The target was a PEGA domain-containing protein from Pseudomonadota: MNKGVTLLLVTGAFIGSMLTEGCTQMPTEKQSVSDMRPQISFKADGNRAQSSRVIVDGLDMGVVSDFIDGKSAVRVLPGTHIVSVISDTGVLLTEKVYLGDGVSRSFIVK

The starting nanobody, numbered sequentially along its chain, was: EVQLVESGGGLVQPGGSLRLSCAASGFTFSRALMSWVRQAPGKGLEWVATILSNGSFIDYVDSVKGRFTISRDNAKKSLYLQMNSLRAEDTAVYYCARGFFKTLEPAYRGQGTLVTVSS

Here is the predicted structure of the unmutated complex.
Amino acid sequence: MNKGVTLLLVTGAFIGSMLTEGCTQMPTEKQSVSDMRPQISFKADGNRAQSSRVIVDGLDMGVVSDFIDGKSAVRVLPGTHIVSVISDTGVLLTEKVYLGDGVSRSFIVK
Amino acid sequence: EVQLVESGGGLVQPGGSLRLSCAASGFTFSRALMSWVRQAPGKGLEWVATILSNGSFIDYVDSVKGRFTISRDNAKKSLYLQMNSLRAEDTAVYYCARGFFKTLEPAYRGQGTLVTVSS
């Protein structure tokens, strides 16, 4: 079983009815845009801001550090949402925002 | 479908006590931030108290601090408000709500329970 070498060296021998072999890696990158649900993320420095709880529409989604801008995000349905960030000493942020498909919104938590 | 059902209201004299309960269904209660809000006759909604999903954050409007205690039982999916030292100005319909009051949508609160504080 020669598994590691198979790649795409086949010229037309692989048939036409197959998967569309697409080109080398391009289809994979296009698949990454199939999820168009809105995204919510945060920019935060310091332990207090990063350990605060993220509340969306009244539901605790985890800590701010789980959803740092550029790394991870909360996915929500399109529409109006209420986003809050709550630390052990008080409410750091509460905003009502409209988010459409394909939108990414980042909040600064101080 | 979110459902919140309040109970425990009634008529009580000034200085008395009542305990309100709220039964929740249709969402993961143990992850929800919960609040009590109230509406006095002819007035707008006033936020009363809020408790975080695990109980680690609790806050009250100043006018009830020291007299009211919010609590929750996640296993029973229930929210409570113990109201002591009641005053006439506490007369209102009390609503259980998911989330903060300031931006609370009606779909996330119950029908309310009436508390009347009168001699």
């Amino acid at each position: 079983m020669n598994k590691g070498v198979t790649l795409l060296l086949v010229t037309g021998a692989f048939i036409g009815s197959m998967l569309t072999e697409g080109c080398t890696q391009m289809p994979t990158e296009k698949q990454s845009v199939s999820d168009m649900r809105p995204q919510i993320s945060f920019k935060a420095d310091g332990n207090r801001a990063q350990s605060s709880r993220v509340i969306v529409d009244g539901l605790d989604m985890g800590v701010v550090s789980d959803f740092i801008d550029g790394k991870s995000a909360v996915r929500v349905l399109p529409g109006t949402h209420i986003v809050s960030v709550i630390s052990d000493t008080g409410v750091l942020l509460t905003e009502k925002v409209y988010l459409g498909d394909g939108v990414s919104r980042s909040f600064i938590v101080k | 479908e979110v459902q919140l059902v309040e109970s425990g209201g009634g008529l009580v004299q000034p200085g008395g006590s009542l305990r309100l309960s709220c039964a929740a269904s249709g969402f993961t209660f143990s992850r929800a931030l919960m609040s009590w809000v109230r509406q006095a006759p002819g007035k707008g909604l006033e936020w009363v108290a809020t408790i975080l999903s695990n109980g680690s954050f609790i806050d009250y409007v100043d006018s009830v601090k020291g007299r009211f205690t919010i609590s929750r039982d996640n296993a029973k999916k229930s929210l409570y408000l113990q109201m002591n030292s009641l005053r006439a100005e506490d007369t209102a319909v009390y609503y259980c709500a998911r989330g903060f009051f300031k931006t609370l949508e009606p779909a996330y609160r119950g029908q309310g329970t009436l508390v009347t504080v009168s001699s």

All structures and outcomes described here are model predictions, and none was tested by experiment.

The first variant changed the binder's Arg31 to Met in CDR1 and Asn54 to Asp in CDR2, and was predicted to bind better than the start. Position 31 kept its backbone hydrogen bond to target Asp60, which needs no particular side chain. Asn54 had lacked a steady partner, whereas Asp54 formed a salt bridge with target Arg53. That charge pair was the likelier source of the gain, although the changes were not separated. Both were carried forward in the running best.

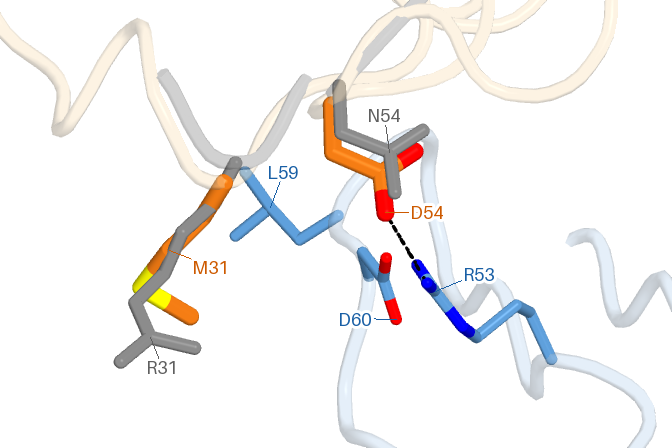
Arg31 to Met and Asn54 to Asp, with old side chains gray, new ones orange, and target Arg53, Leu59 and Asp60 blue. Here and below, any dashes link polar atoms that lie close in one sampled model; some don't hold up in repeat predictions, and the text doesn't count them.

Ser53 to Arg and Phe57 to Trp in CDR2, with Arg98 to Tyr in CDR3, lowered predicted affinity sharply. The serine had hydrogen bonded to target Asp60. Its replacement reached that residue's backbone but put a positive charge near the target's own Arg53, and the binder's Asp54 salt bridge disappeared. Trp57 still lay against target Ile86, while Tyr98 lost the arginine's hydrogen bond to the backbone of target Asp57.

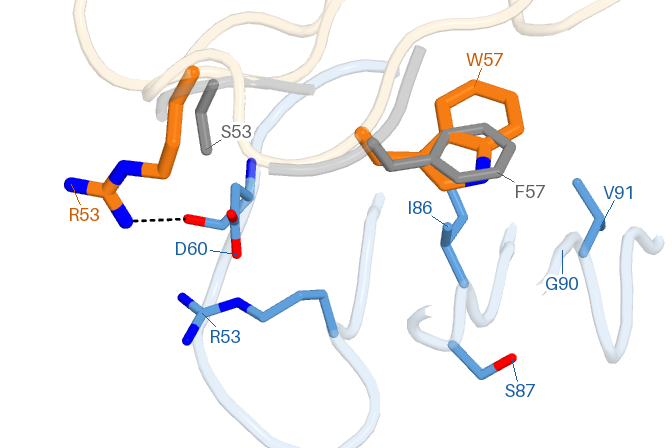
Phe57 to Trp and Ser53 to Arg, with target Arg53, Asp60, Ile86 and Val91.

Phe57 to Leu, combined with Leu104 to Val and Ala107 to Asn in CDR3, was predicted to be tolerated, scoring about level with the running best. Leu57 preserved the hydrophobic contact with target Ile86, suggesting that a ring was dispensable there. Val104 settled against target Thr94, and Asn107 hydrogen bonded to the backbone of target Gly58. These added contacts brought no clear gain, and the changes were not kept.

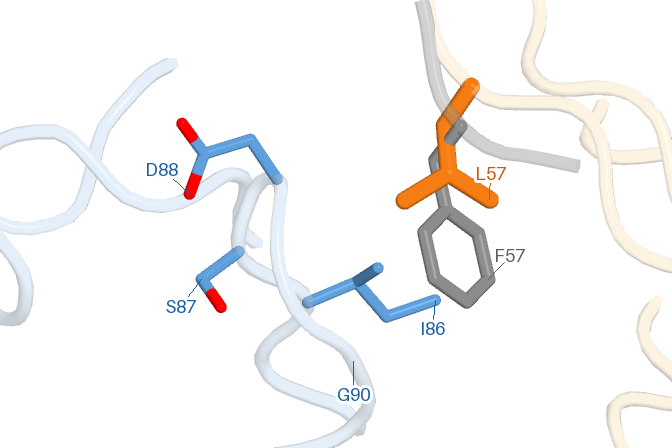
Phe57 to Leu, beside target Ile86, Ser87, Asp88 and Gly90.

A variant with Ser56 to Asp in CDR2 and Arg98 to Lys scored far below the running best. Position 56 only grazed target Arg53 in either form. Lys98 stayed against target Leu59 but lost the contact with Gly58 and the hydrogen bond to the Asp57 backbone. Since lysine retains the charge, this site probably depended on the reach and hydrogen bonding of arginine's guanidinium group.

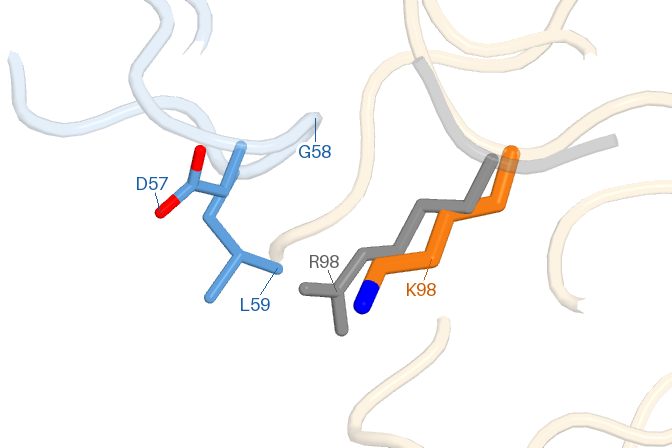
Arg98 to Lys, with target Asp57, Gly58 and Leu59.

Changing Leu33 to Asp in CDR1, Ser53 to Tyr and Asp54 to Glu was predicted to be severely damaging. The variant could not be placed reliably on the target, so its contacts were unknown. Leu33 had rested on target Ile55, a poor partner for a carboxylate, and tyrosine may have been too bulky for the serine's place beside target Asp60.

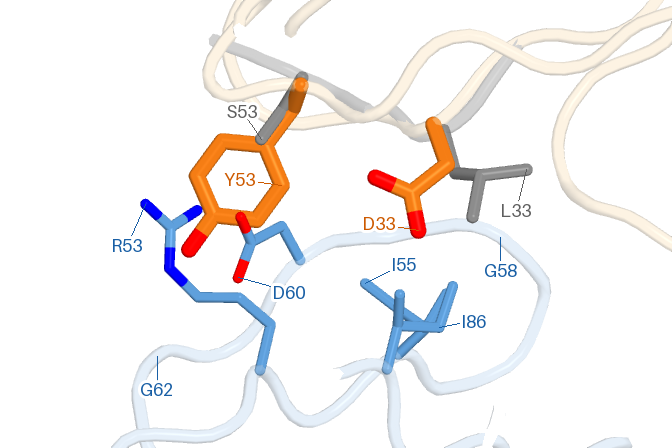
Leu33 to Asp and Ser53 to Tyr, overlaid on the earlier pose near target Arg53, Ile55 and Asp60.

Predicted affinity also fell steeply with Ser53 to Ile and Asp54 to Pro, and again no dependable binding mode emerged. Neither new side chain could supply the former hydrogen bond to target Asp60 or the salt bridge to target Arg53. Proline might also have distorted the CDR2 turn.

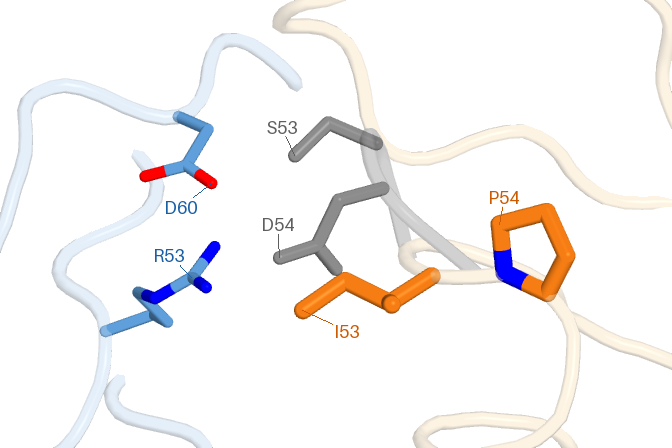
Ser53 to Ile and Asp54 to Pro, overlaid on the earlier pose with target Arg53 and Asp60.

With Met31 to Tyr, Leu33 to Phe and Ala107 to Val, the nanobody was predicted to bind much worse. The contacts offered little explanation. Both CDR1 positions kept their backbone hydrogen bonds, Phe33 touched target Ile86 as well as Ile55, and Val107 merely brushed target Ile82.

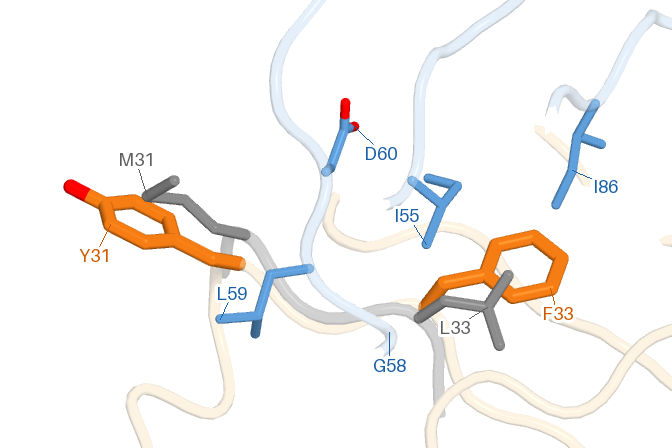
Leu33 to Phe and Met31 to Tyr, with target Ile55, Gly58, Asp60 and Ile86.

Pairing Met31 to Tyr with Phe57 to Glu gave far lower predicted affinity and no trustworthy placement. Phe57 had covered target Ile86 and Gly90, a nonpolar patch unlikely to welcome a charge. However, Tyr31 was also present in the previous variant, so either change could have been responsible.

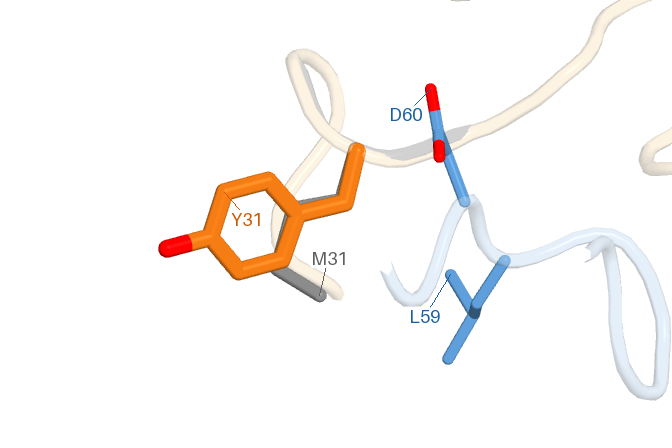
Met31 to Tyr, overlaid on the earlier pose beside target Leu59 and Asp60.

The combination of Phe57 to Leu, Phe101 to Tyr in CDR3 and Ala107 to Asn was predicted to be advantageous and became the running best. Phe101 had contacted target Val91, and Tyr101 extended across Ile86 too, while Leu57 and Asn107 made only glancing contacts. Those two changes had been neutral alongside Val104, which pointed to the tyrosine's broader hydrophobic coverage without strictly isolating it.

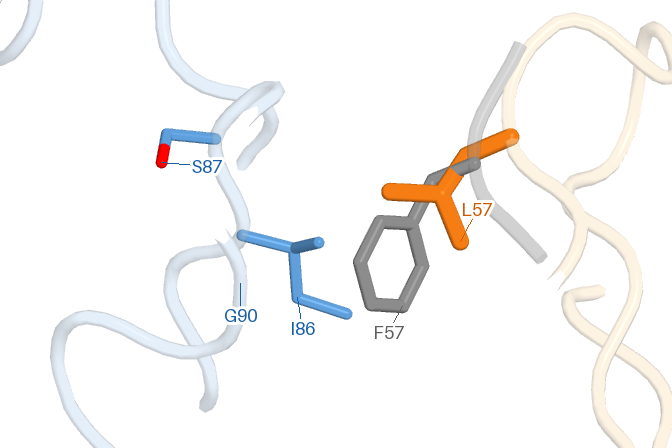
Phe57 to Leu, with target Ile86, Ser87 and Gly90.

Glu105 to Asp and Asn107 to Leu, both in CDR3, left predicted affinity about unchanged and were not carried forward. The shorter Asp105 no longer formed a salt bridge with target Lys96, while Leu107 lay against target Asp57 and Ile82. The new packing may have offset the loss, or the bridge may have contributed little.

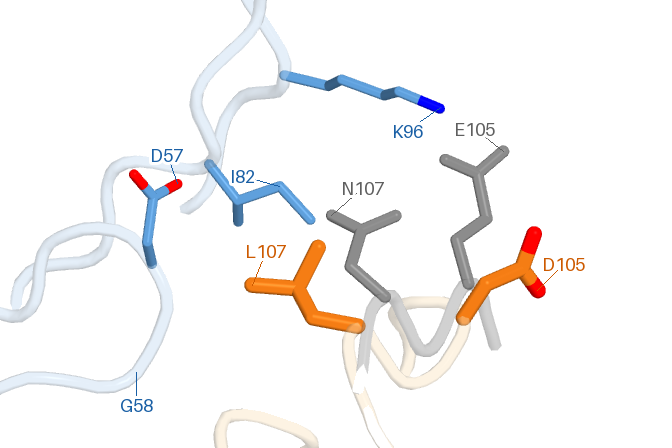
Asn107 to Leu and Glu105 to Asp, with target Asp57, Ile82 and Lys96.

Next came Ala32 to His in CDR1, Leu57 to Thr and Arg98 to Lys, which together scored far below the running best. The modelled complex was too uncertain to interpret. Ala32 and Leu57 had touched the target only lightly, so suspicion fell again on losing Arg98 and its bond to target Asp57, though histidine might also have crowded target Gly58 and Leu59.

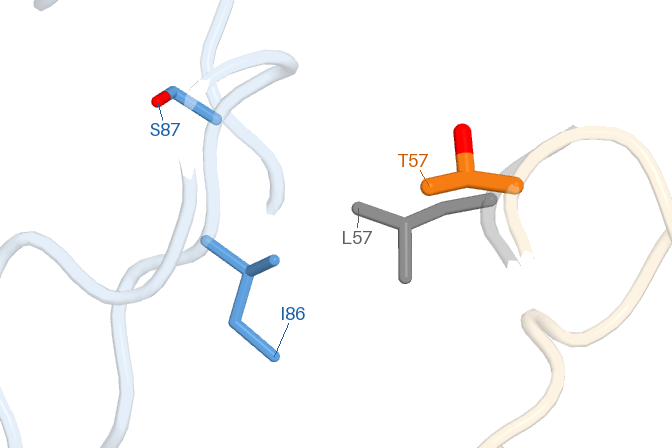
Leu57 to Thr, overlaid on the earlier pose near target Ile86 and Ser87.

Leu33 to Val, Leu57 to Asp and, in CDR3, Thr103 to Gly were predicted to be strongly damaging. Val33 kept the leucine's contacts, but Asp57 found no steady partner and Gly103 gave up the packing against target Thr94. The binder shifted, separating its Leu52 and Asp54 from target Arg53 and its Tyr101 from target Ile86. The losses thus spread well beyond the changed residues.

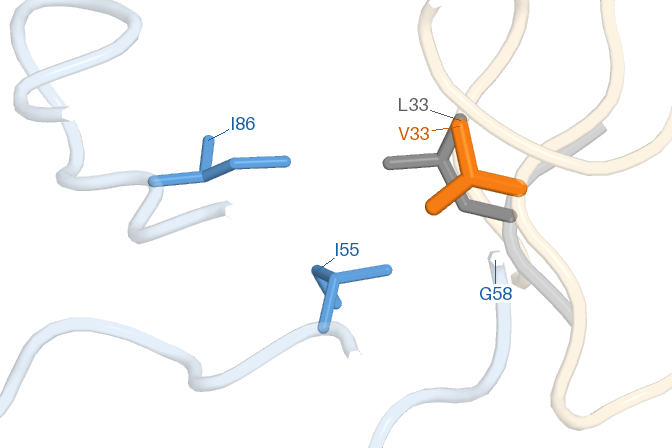
Leu33 to Val, with target Ile55, Gly58 and Ile86.

Predicted affinity decreased with Met31 to Arg, Leu57 to Tyr and Phe100 to Asp in CDR3. Locally the contacts looked richer: Arg31 added a hydrogen bond to the target's Asp60 backbone, Tyr57 covered target Ile86, Gly90 and Val91, and Asp100 hydrogen bonded to target Ser84 and Thr94. Tyr101, however, lost its contact with target Ile86. That loss, or the cost of stripping water from Asp100, may have outweighed the additions.

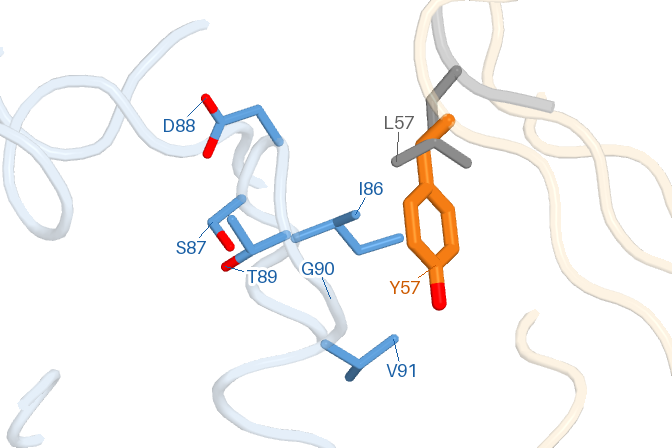
Leu57 to Tyr, along target residues Ile86 to Val91.

A variant carrying Met31 to Asp, Thr103 to Leu and Glu105 to Asp was predicted to bind far worse. Asp31 kept the backbone bond but placed an acid near target Asp60. Leu103 moved from target Thr94 to Ile82, Glu95 and Lys96. The salt bridges to target Arg53 and Lys96 both broke, and Tyr101 left target Ile86 and Val91. Asp105 had been tolerated earlier, making the other changes likelier causes.

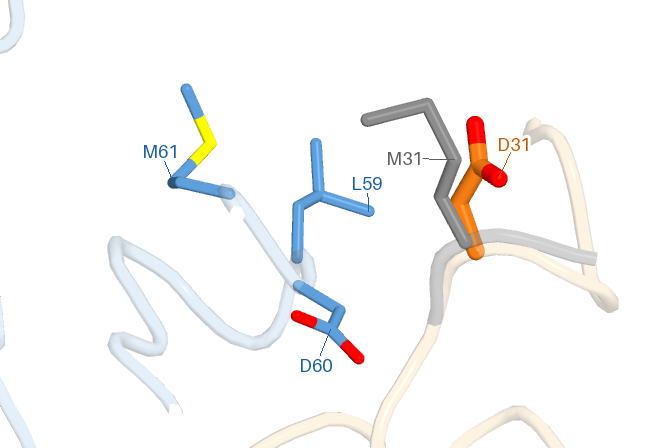
Met31 to Asp, with target Leu59, Asp60 and Met61.

Met31 to Lys with Asn107 to Asp scored below the running best. Lys31 made the same backbone bond as methionine and gained no salt bridge. Asp107 sat against target Asp57, where repulsion between the carboxylates plausibly accounted for the decrease.

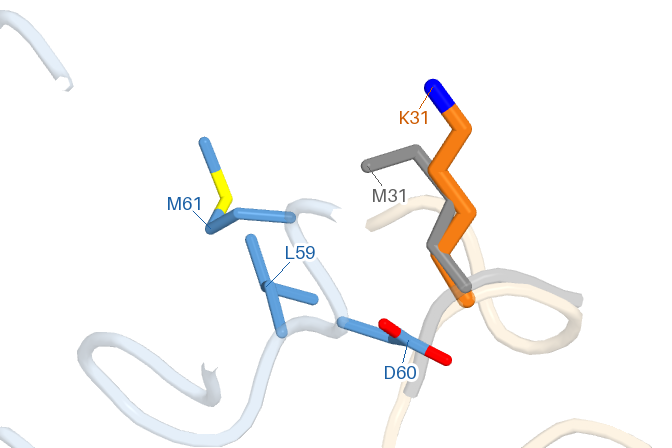
Met31 to Lys, beside target Leu59, Asp60 and Met61.

With Phe100 to Val, Leu104 to Val and Pro106 to Gly, all in CDR3, predicted affinity increased, and the changes were kept. None of the old residues had contacted the target steadily, nor did Val100. Val104 now rested on target Val91, Gly106 skimmed target Ile82, and Tyr101 additionally reached target Gly90. Smaller side chains and a freer backbone may have let the loop settle closer, but no single change could be credited.

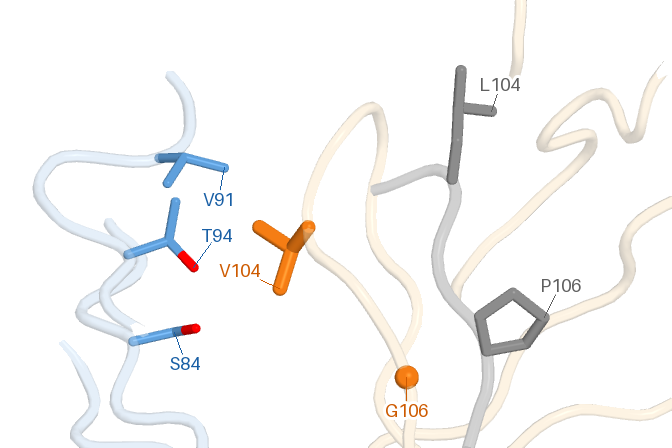
Leu104 to Val and Pro106 to Gly, with the old binder overlaid on the new pose near target Ser84, Val91 and Thr94.

This last variant was the best overall, with a confidently modelled interface and far higher predicted affinity than the start. Its sequence was: EVQLVESGGGLVQPGGSLRLSCAASGFTFSMALMSWVRQAPGKGLEWVATILSDGSLIDYVDSVKGRFTISRDNAKKSLYLQMNSLRAEDTAVYYCARGVYKTVEGNYRGQGTLVTVSS

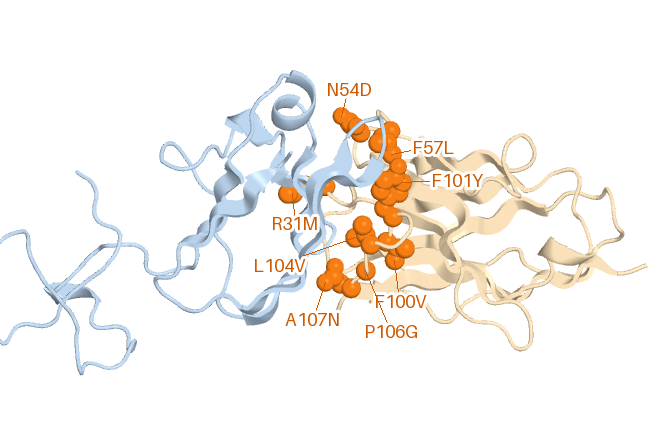
The final complex, with the target pale blue, the binder pale orange and side chains that differ from the start as orange spheres.

Taken together, the predictions favored a binder that met the target's Arg53 to Asp60 stretch with closely matched chemistry. That meant backbone hydrogen bonds from binder positions 31 and 33, an aliphatic Leu33 on target Ile55, a small polar Ser53 beside target Asp60, and Leu52 and an acidic Asp54 at target Arg53. Arg98 held the backbone of target Asp57, and every variant lacking it scored far lower. Across target Ile86, Gly90 and Val91, the predictions favored nonpolar coverage by Tyr101 and Val104 in a less bulky CDR3, while the salt bridge from Glu105 to target Lys96 appeared replaceable.

They disfavored acids at binder positions 33, 57 and 100, like charges beside target Arg53 or Asp57, larger residues at binder position 53, and aromatic rings at 31 or 33. Because the changes always came in groups, each of these preferences remained an inference, and extra contacts alone were no guarantee of higher predicted affinity.